Scientist: A histidine in a loop of our target, a DUF3939 domain-containing protein, meets the nanobody's CDR3.

The target sequence is MFRFFKTGKEEREITKDELEQAMAQFLEKNANIVYTVLVNDDYTVNYDLLKPYLPAFPTNIFLITKETLEVFEHTEENLNLVKEIDIVQKAVDQYVTEKEMFPIVEGSEDRLICGMKLGPYLDRILKRDLYISEKHYLVSSKPDRKKQKSG

The starting nanobody is EVQLLESGGGEVQPGGSLRLSCAASGFTVSQFTMSWYRQAPGKQREWVSTIYYRGGIKYAESVKGRFTISRDNAKNTLYLQMSSLRAEDTAVYYCATESLASLILDGDEDDLYWGQGTLVTVKP

Co-folded model of the target and the binder:
Amino acid sequence: MFRFFKTGKEEREITKDELEQAMAQFLEKNANIVYTVLVNDDYTVNYDLLKPYLPAFPTNIFLITKETLEVFEHTEENLNLVKEIDIVQKAVDQYVTEKEMFPIVEGSEDRLICGMKLGPYLDRILKRDLYISEKHYLVSSKPDRKKQKSG
Amino acid sequence: EVQLLESGGGEVQPGGSLRLSCAASGFTVSQFTMSWYRQAPGKQREWVSTIYYRGGIKYAESVKGRFTISRDNAKNTLYLQMSSLRAEDTAVYYCATESLASLILDGDEDDLYWGQGTLVTVKP
Repeated sequence: MFRFFKTGKEEREITKDELEQAMAQFLEKNANIVYTVLVNDDYTVNYDLLKPYLPAFPTNIFLITKETLEVFEHTEENLNLVKEIDIVQKAVDQYVTEKEMFPIVEGSEDRLICGMKLGPYLDRILKRDLYISEKHYLVSSKPDRKKQKSG
Repeated sequence: EVQLLESGGGEVQPGGSLRLSCAASGFTVSQFTMSWYRQAPGKQREWVSTIYYRGGIKYAESVKGRFTISRDNAKNTLYLQMSSLRAEDTAVYYCATESLASLILDGDEDDLYWGQGTLVTVKP
């Protein structure tokens, strides 16, 4: 009651979109802060710094990749995915440093990561398809969105 | 406040070299994708080179092999080492950076922060 009176904010679940907007606003206004402060050691979101940008006090949890800031719903499958994305991003960083190119399947429209090229940099086999984004050249669980046909 | 300040431009003979600097403030260069662009008088702004957030590097075909992009995280500065300069390299050179917010939001447009530019003149 007292806290609600002072802030005007209710406690409720927030959507992924609401979280992403708050993260973007935080990053816009705090460009000199290391962005990984938004992610706890267990990959859960840290709401403390996001509170001024959230429309409510969140009652739910999201997972975020530490290396790429990709947001996922809190499930065991997604925790495994988040961990794999971060491992793969570090391997991609090493590959790019040594080869001066990205480890993608040649001719892949989606920029699918080539397990054969990346294999020497991993201590495991890729368990799923992962992609390198065109805009930021980051590992992603999804290929880039395509809206324009003539692009 | 994000600010970018280019320096190192000047006049040079064909075949000469220059190093451009872009001093950044209000953000950490190692956390951002940063680029060089150039604009000759009366022409459209042209992309020159990008160093990506996680370290990938790309060059425009017209400068590949002659220009080198780099950054110094300790000095918070982006560089463009230019060599084998030609008359067609004459332009105002701009550094630019993307906000980290662009990693998260599905924006169709790139929100770039720009410096004021530094003039490079390659004498005929």

Colleague: That is H136. The site also includes the target's hydrophobic L27, Y35 and L138 and acidic E28, E67 and D93. Every structure and binding effect here is computed, not measured. Numbering runs sequentially along each chain, without an antibody scheme.

Scientist: Is L105->Q in the binder bad news for binding?

Colleague: Neither good nor bad, by prediction. This CDR3 leucine rests against the target's helical Q21 and A24. Glutamine keeps only A24, so a hydrophobic side chain seems optional. The starting design remains our reference, the best so far.

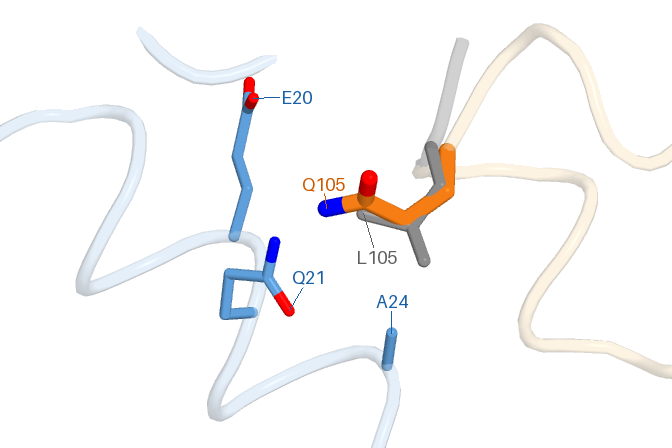
L105->Q beside target E20, Q21 and A24, with the old side chain gray, the new orange and target residues blue. Only one of the repeated predictions is pictured each time, with dashes for its possible hydrogen bonds; a bond that most other predictions lack is treated as absent in the text.

Scientist: Is R54->G + L100->Y expected to increase affinity?

Colleague: No, a large decrease is expected, and no reliable pose emerges. In the reference, CDR2's R54 forms salt bridges with target E67 and D93, while CDR3's L100 lies against target L27 and Y35. Lost charge pairing or added bulk could be responsible.

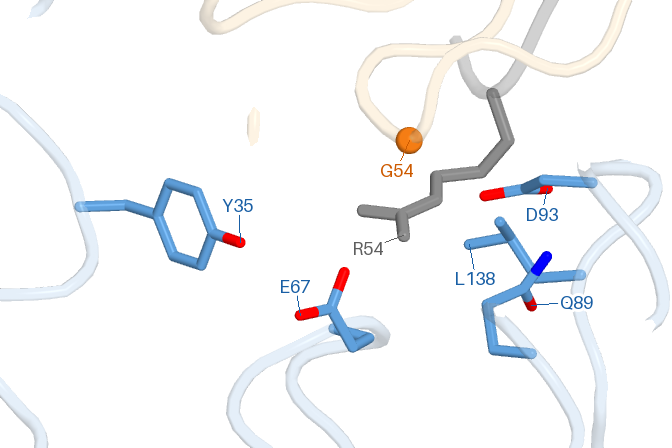
R54->G with target Y35, E67, Q89, D93 and L138.

Scientist: Which way does A101->R + L105->Q shift affinity?

Colleague: Upward, in the prediction, making this the reference. In CDR3, arginine keeps alanine's contact with target A24 and reaches E28 for a salt bridge, while Q105 hydrogen-bonds to target Q21. Since the glutamine alone is neutral, arginine probably drives the gain, perhaps with its help.

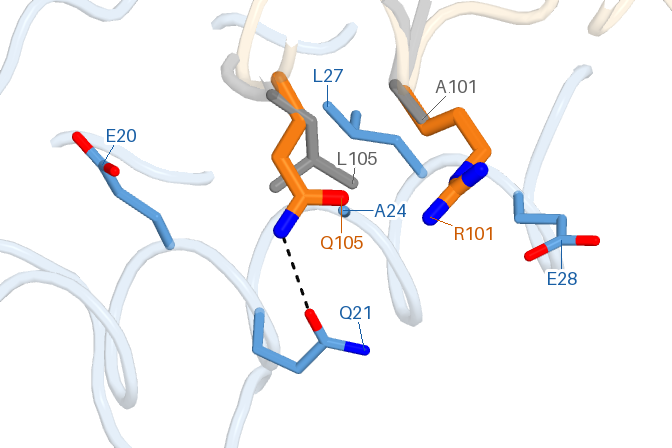
A101->R + L105->Q with target Q21, A24 and E28.

Scientist: Does F27->T + Y52->R + G56->L hurt binding?

Colleague: Yes, predicted binding suffers badly. CDR1's position 27 nearly loses target A31. In CDR2, arginine trades ring packing on target H136 for a backbone hydrogen bond, and leucine meets target V96. Binder Q31 also loses its bonds to the backbone of target I33 and Y35. No single substitution can be blamed.

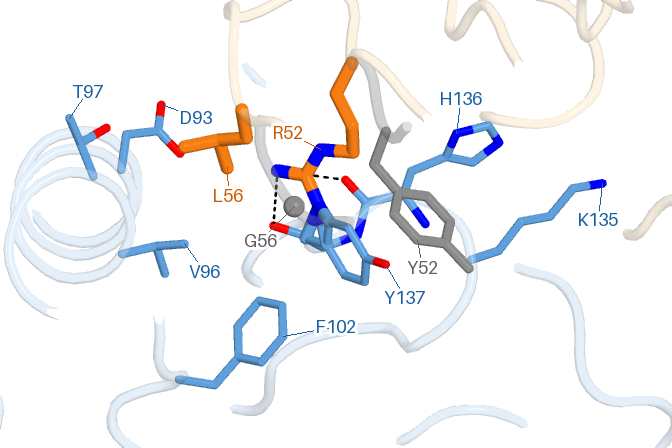
Y52->R + G56->L with target V96, H136 and Y137.

Scientist: Should we expect higher affinity from F27->I + F32->Y + S102->W?

Colleague: No, a decrease is expected. In CDR1, Y32 adds a hydrogen bond to target A31's backbone, but I27 only grazes A31. In CDR3, tryptophan leans on target H136 without serine's hydrogen bonds, which may be a poor exchange.

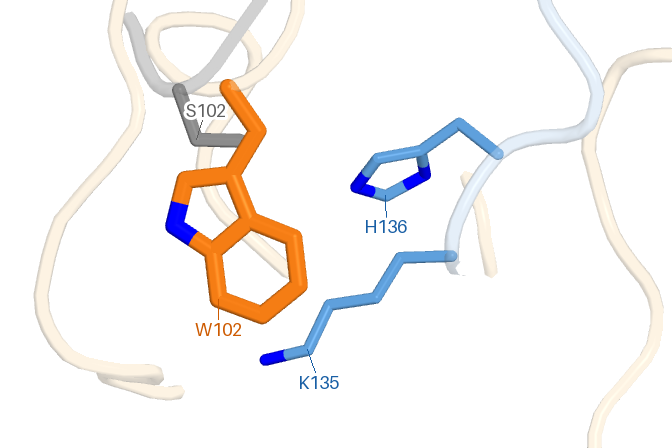
S102->W with target K135 and H136.

Scientist: Predict the direction for R101->L + S102->Q.

Colleague: Sharply downward in computed affinity, with no dependable pose. Leucine cannot reproduce arginine's salt bridge to target E28, and glutamine may be too long to bond with target H136 as serine does.

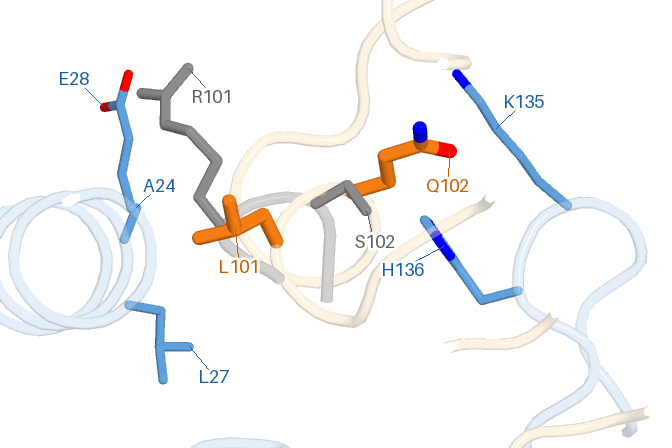
R101->L + S102->Q with target A24, E28 and H136.

Scientist: Is Y52->F + D106->G bad news?

Colleague: No, it's good news for predicted binding, and becomes the reference. Phenylalanine keeps target H136 and Y137 and adds the target's F102. CDR3's position 106 goes from brushing target K135 to brushing E20. Glycine might help by removing charge or freeing the loop, but this variant cannot separate the substitutions.

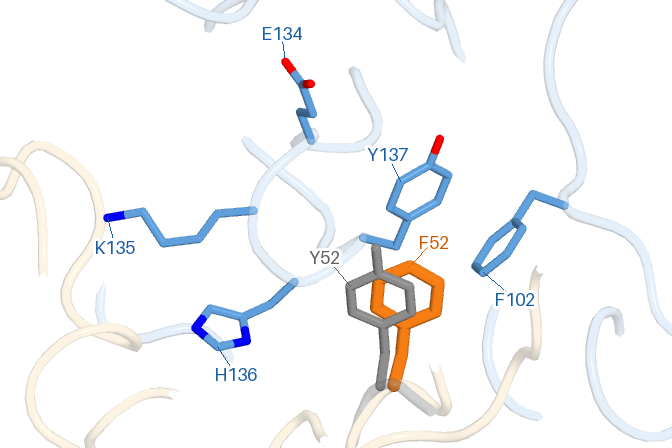
Y52->F with target F102, H136 and Y137.

Scientist: Is F52->E + R101->A expected to strengthen binding?

Colleague: No, much weaker binding is expected. Glutamate retains target Y137 but loses F102 and H136, suggesting that a charge suits this aromatic patch poorly. Alanine gives up the salt bridge to target E28, and binder K58 loses its hydrogen bond to target Y137.

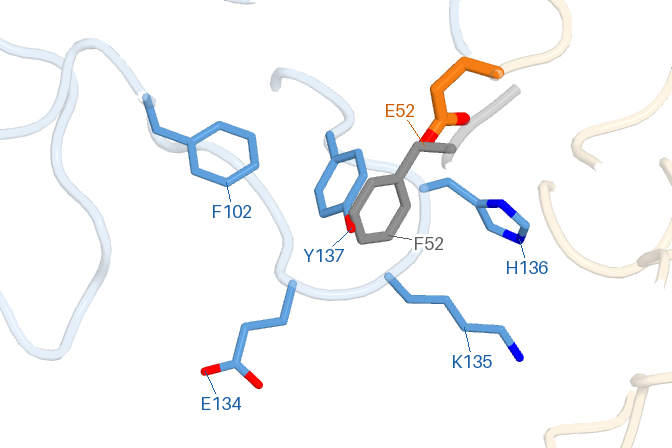
F52->E with target F102, H136 and Y137.

Scientist: Where does Y53->F move affinity?

Colleague: Upward, by prediction, so it is carried forward. This CDR2 ring loses its hydrogen bond to target Y35, yet stays against Y35 and L138 and now touches H136. Burying a hydroxyl costs its interactions with water, and that bond perhaps fails to repay the cost.

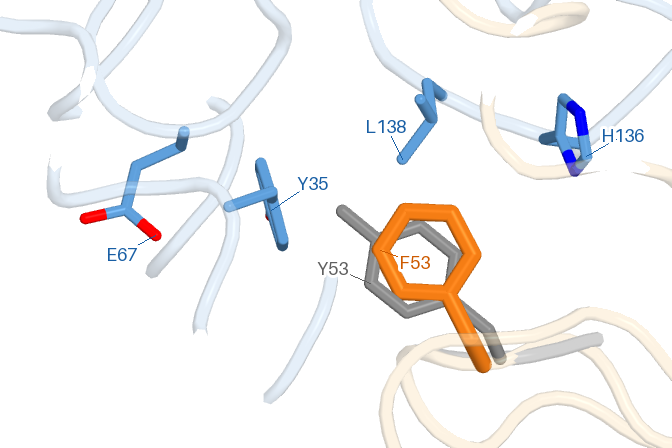
Y53->F with target Y35, H136 and L138.

Scientist: Does S102->H + Y113->R harm binding?

Colleague: Yes, modelled binding weakens. Serine's hydrogen bond to target H136 gives way to a glancing contact. At the end of CDR3, tyrosine only skims target E28, and arginine finds no stable partner. The lost bond is a plausible cause, though not an isolated one.

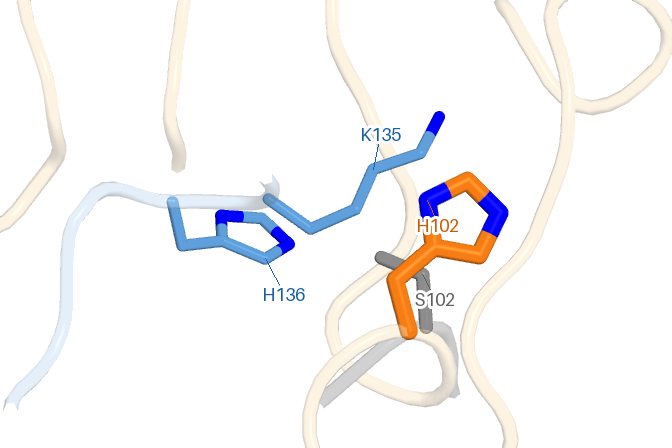
S102->H with target K135 and H136.

Scientist: Would T33->L + S102->L be expected to raise affinity?

Colleague: No, a steep fall is expected. CDR1's T33 and CDR3's S102 both hydrogen-bond to target H136 in the reference. Leucine side chains cannot, and both hardly reach it. The histidine appears to prefer small polar partners at these positions.

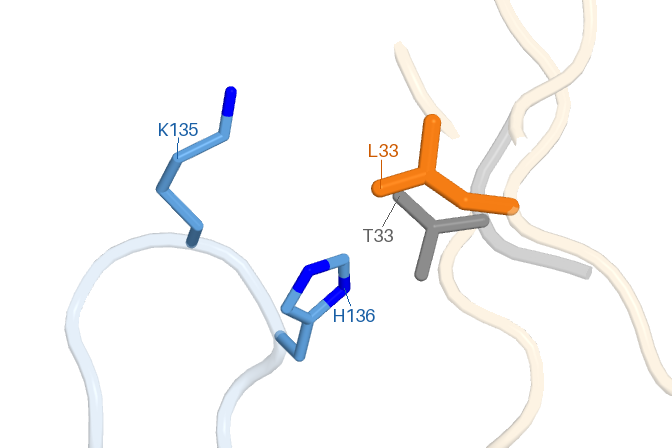
T33->L with target K135 and H136.

Scientist: Predict the shift with L100->G.

Colleague: Far downward in predicted affinity, and no convincing pose remains. Glycine removes the side chain that sits against target L27 and makes CDR3 more flexible. Either effect could explain why this lone substitution costs so much.

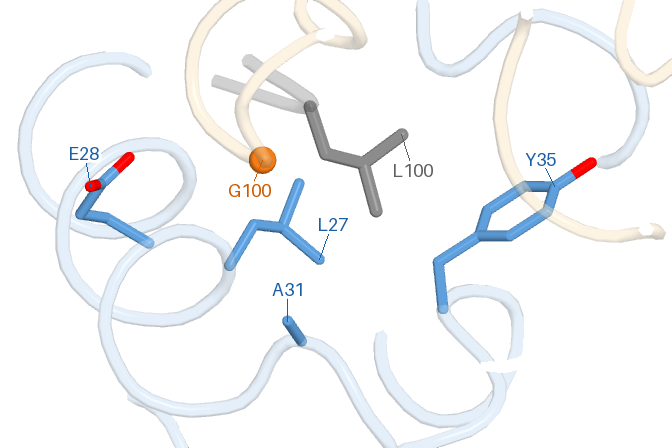
L100->G with target L27, E28, A31 and Y35.

Scientist: Is the reversal F52->Y bad news?

Colleague: Neither good nor bad for computed binding, so the reference stands. Tyrosine keeps target H136 and Y137 but loses the target's F102, while binder Q105 gains bonds to the backbone of target T68 and L69. Either ring seems acceptable, hinting that D106->G matters in the earlier pair.

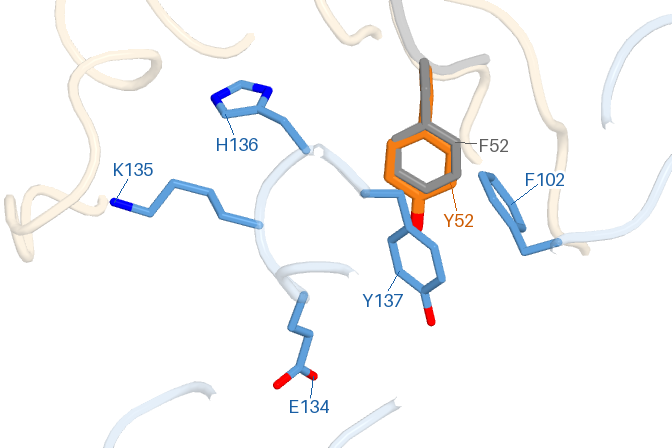
F52->Y with target F102, H136 and Y137.

Scientist: Is an increase expected from F52->Y + F53->Y + R101->A?

Colleague: No, affinity is expected to decrease. Y52 again loses target F102. Y53 hydrogen-bonds to target Y35 and E67's backbone but leaves H136. Alanine still touches target A24 and E28, without a complementary charge. With F52->Y neutral alone, positions 53 and 101 are the likelier causes.

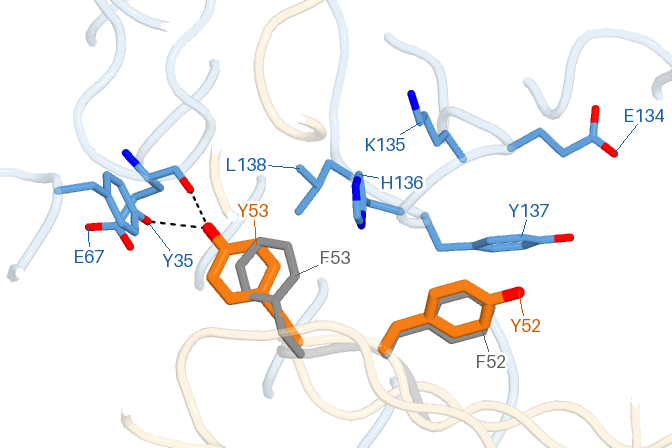
F52->Y + F53->Y with target Y35, E67, H136 and Y137.

Scientist: Which direction does L100->W + L103->Y take affinity?

Colleague: Downward, the prediction says. Tryptophan extends from target L27 to E28, Y35 and L69. Nearby in CDR3, tyrosine exchanges target Y35 and L69 for T68 and L138. Binder T33 loses its bond to target H136 and binder F53 its packing there, so the larger rings may displace their neighbours.

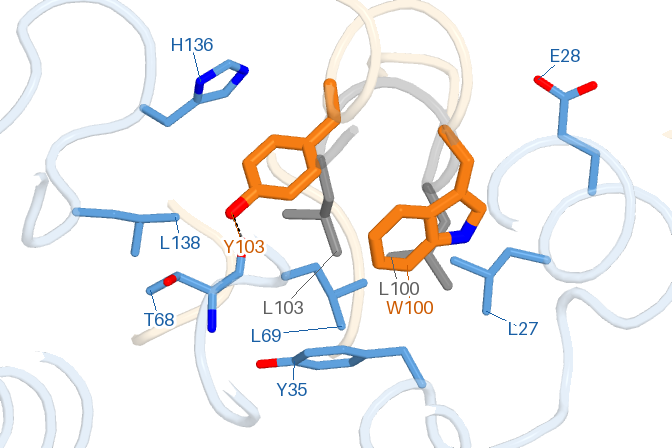
L100->W + L103->Y with target L27, Y35, T68, L69 and H136.

Scientist: Is V29->F + F52->Y + D110->R bad for binding?

Colleague: No, predicted binding improves, and this becomes the reference. CDR3's D110 has no lasting target contact, whereas arginine forms a salt bridge with target E28. Y52 gives up target F102. Neither side chain at 29 holds the target, though neighbouring F27 and T28 in CDR1 gain hydrogen bonds around target A31 and N32. Charge pairing and loop reshaping could both contribute.

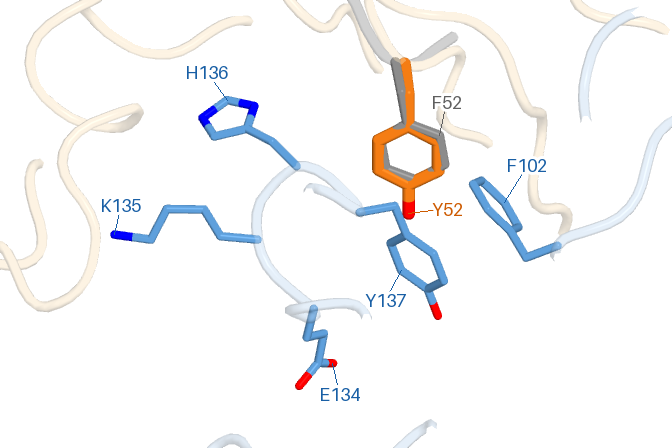
F52->Y with target F102, H136 and Y137.

Scientist: Is R54->W + R110->Q expected to increase affinity?

Colleague: No, a large decrease is expected, with no trustworthy pose. Neither replacement is charged, so R54's salt bridges to target E67 and D93 and R110's to target E28 cannot survive. Tryptophan's bulk may add to the trouble.

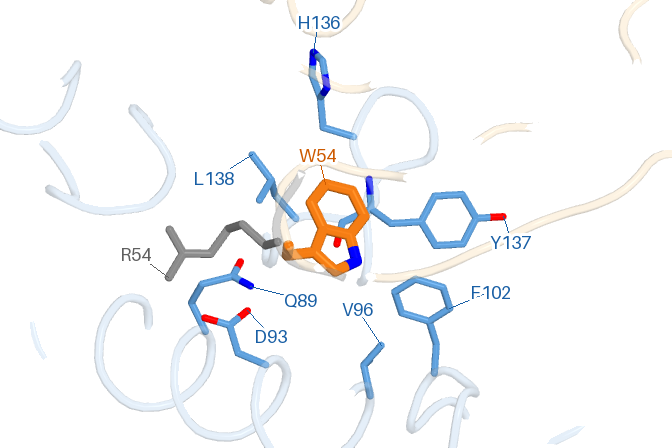
R54->W, laid onto the earlier design's pose, with target Q89, D93 and L138.

Scientist: Which design comes out best overall?

Colleague: The one carrying V29->F + Y53->F + A101->R + L105->Q + D106->G + D110->R. It is predicted to bind far better than the start, with a confidently modelled interface.

Its sequence is EVQLLESGGGEVQPGGSLRLSCAASGFTFSQFTMSWYRQAPGKQREWVSTIYFRGGIKYAESVKGRFTISRDNAKNTLYLQMSSLRAEDTAVYYCATESLRSLIQGGDERDLYWGQGTLVTVKP

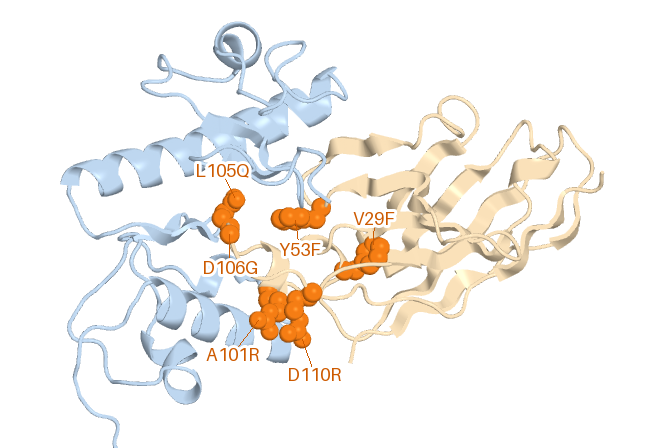
The final complex, with the target pale blue, the binder pale orange and side chains that differ from the start as orange spheres.

Scientist: What does this target want from a binder?

Colleague: The predictions favor arginines facing its acids: binder position 54 at target E67 and D93, and 101 and 110 at target E28. Between them, they favor binder L100 against target L27, F53 against target Y35 and L138, and either phenylalanine or tyrosine at 52 against target H136 and Y137. The binder's small T33 and S102 supply hydrogen bonds to that histidine. Binder Q31 and I104 also hold the interface, though no variant alters them.

The predictions disfavor glycine at 100, larger rings at 100 and 103, charge at 52, bulkier residues at 33 and 102, and removing those arginines. The evidence is most direct for F53 and L100, because most other preferences rest on combined substitutions.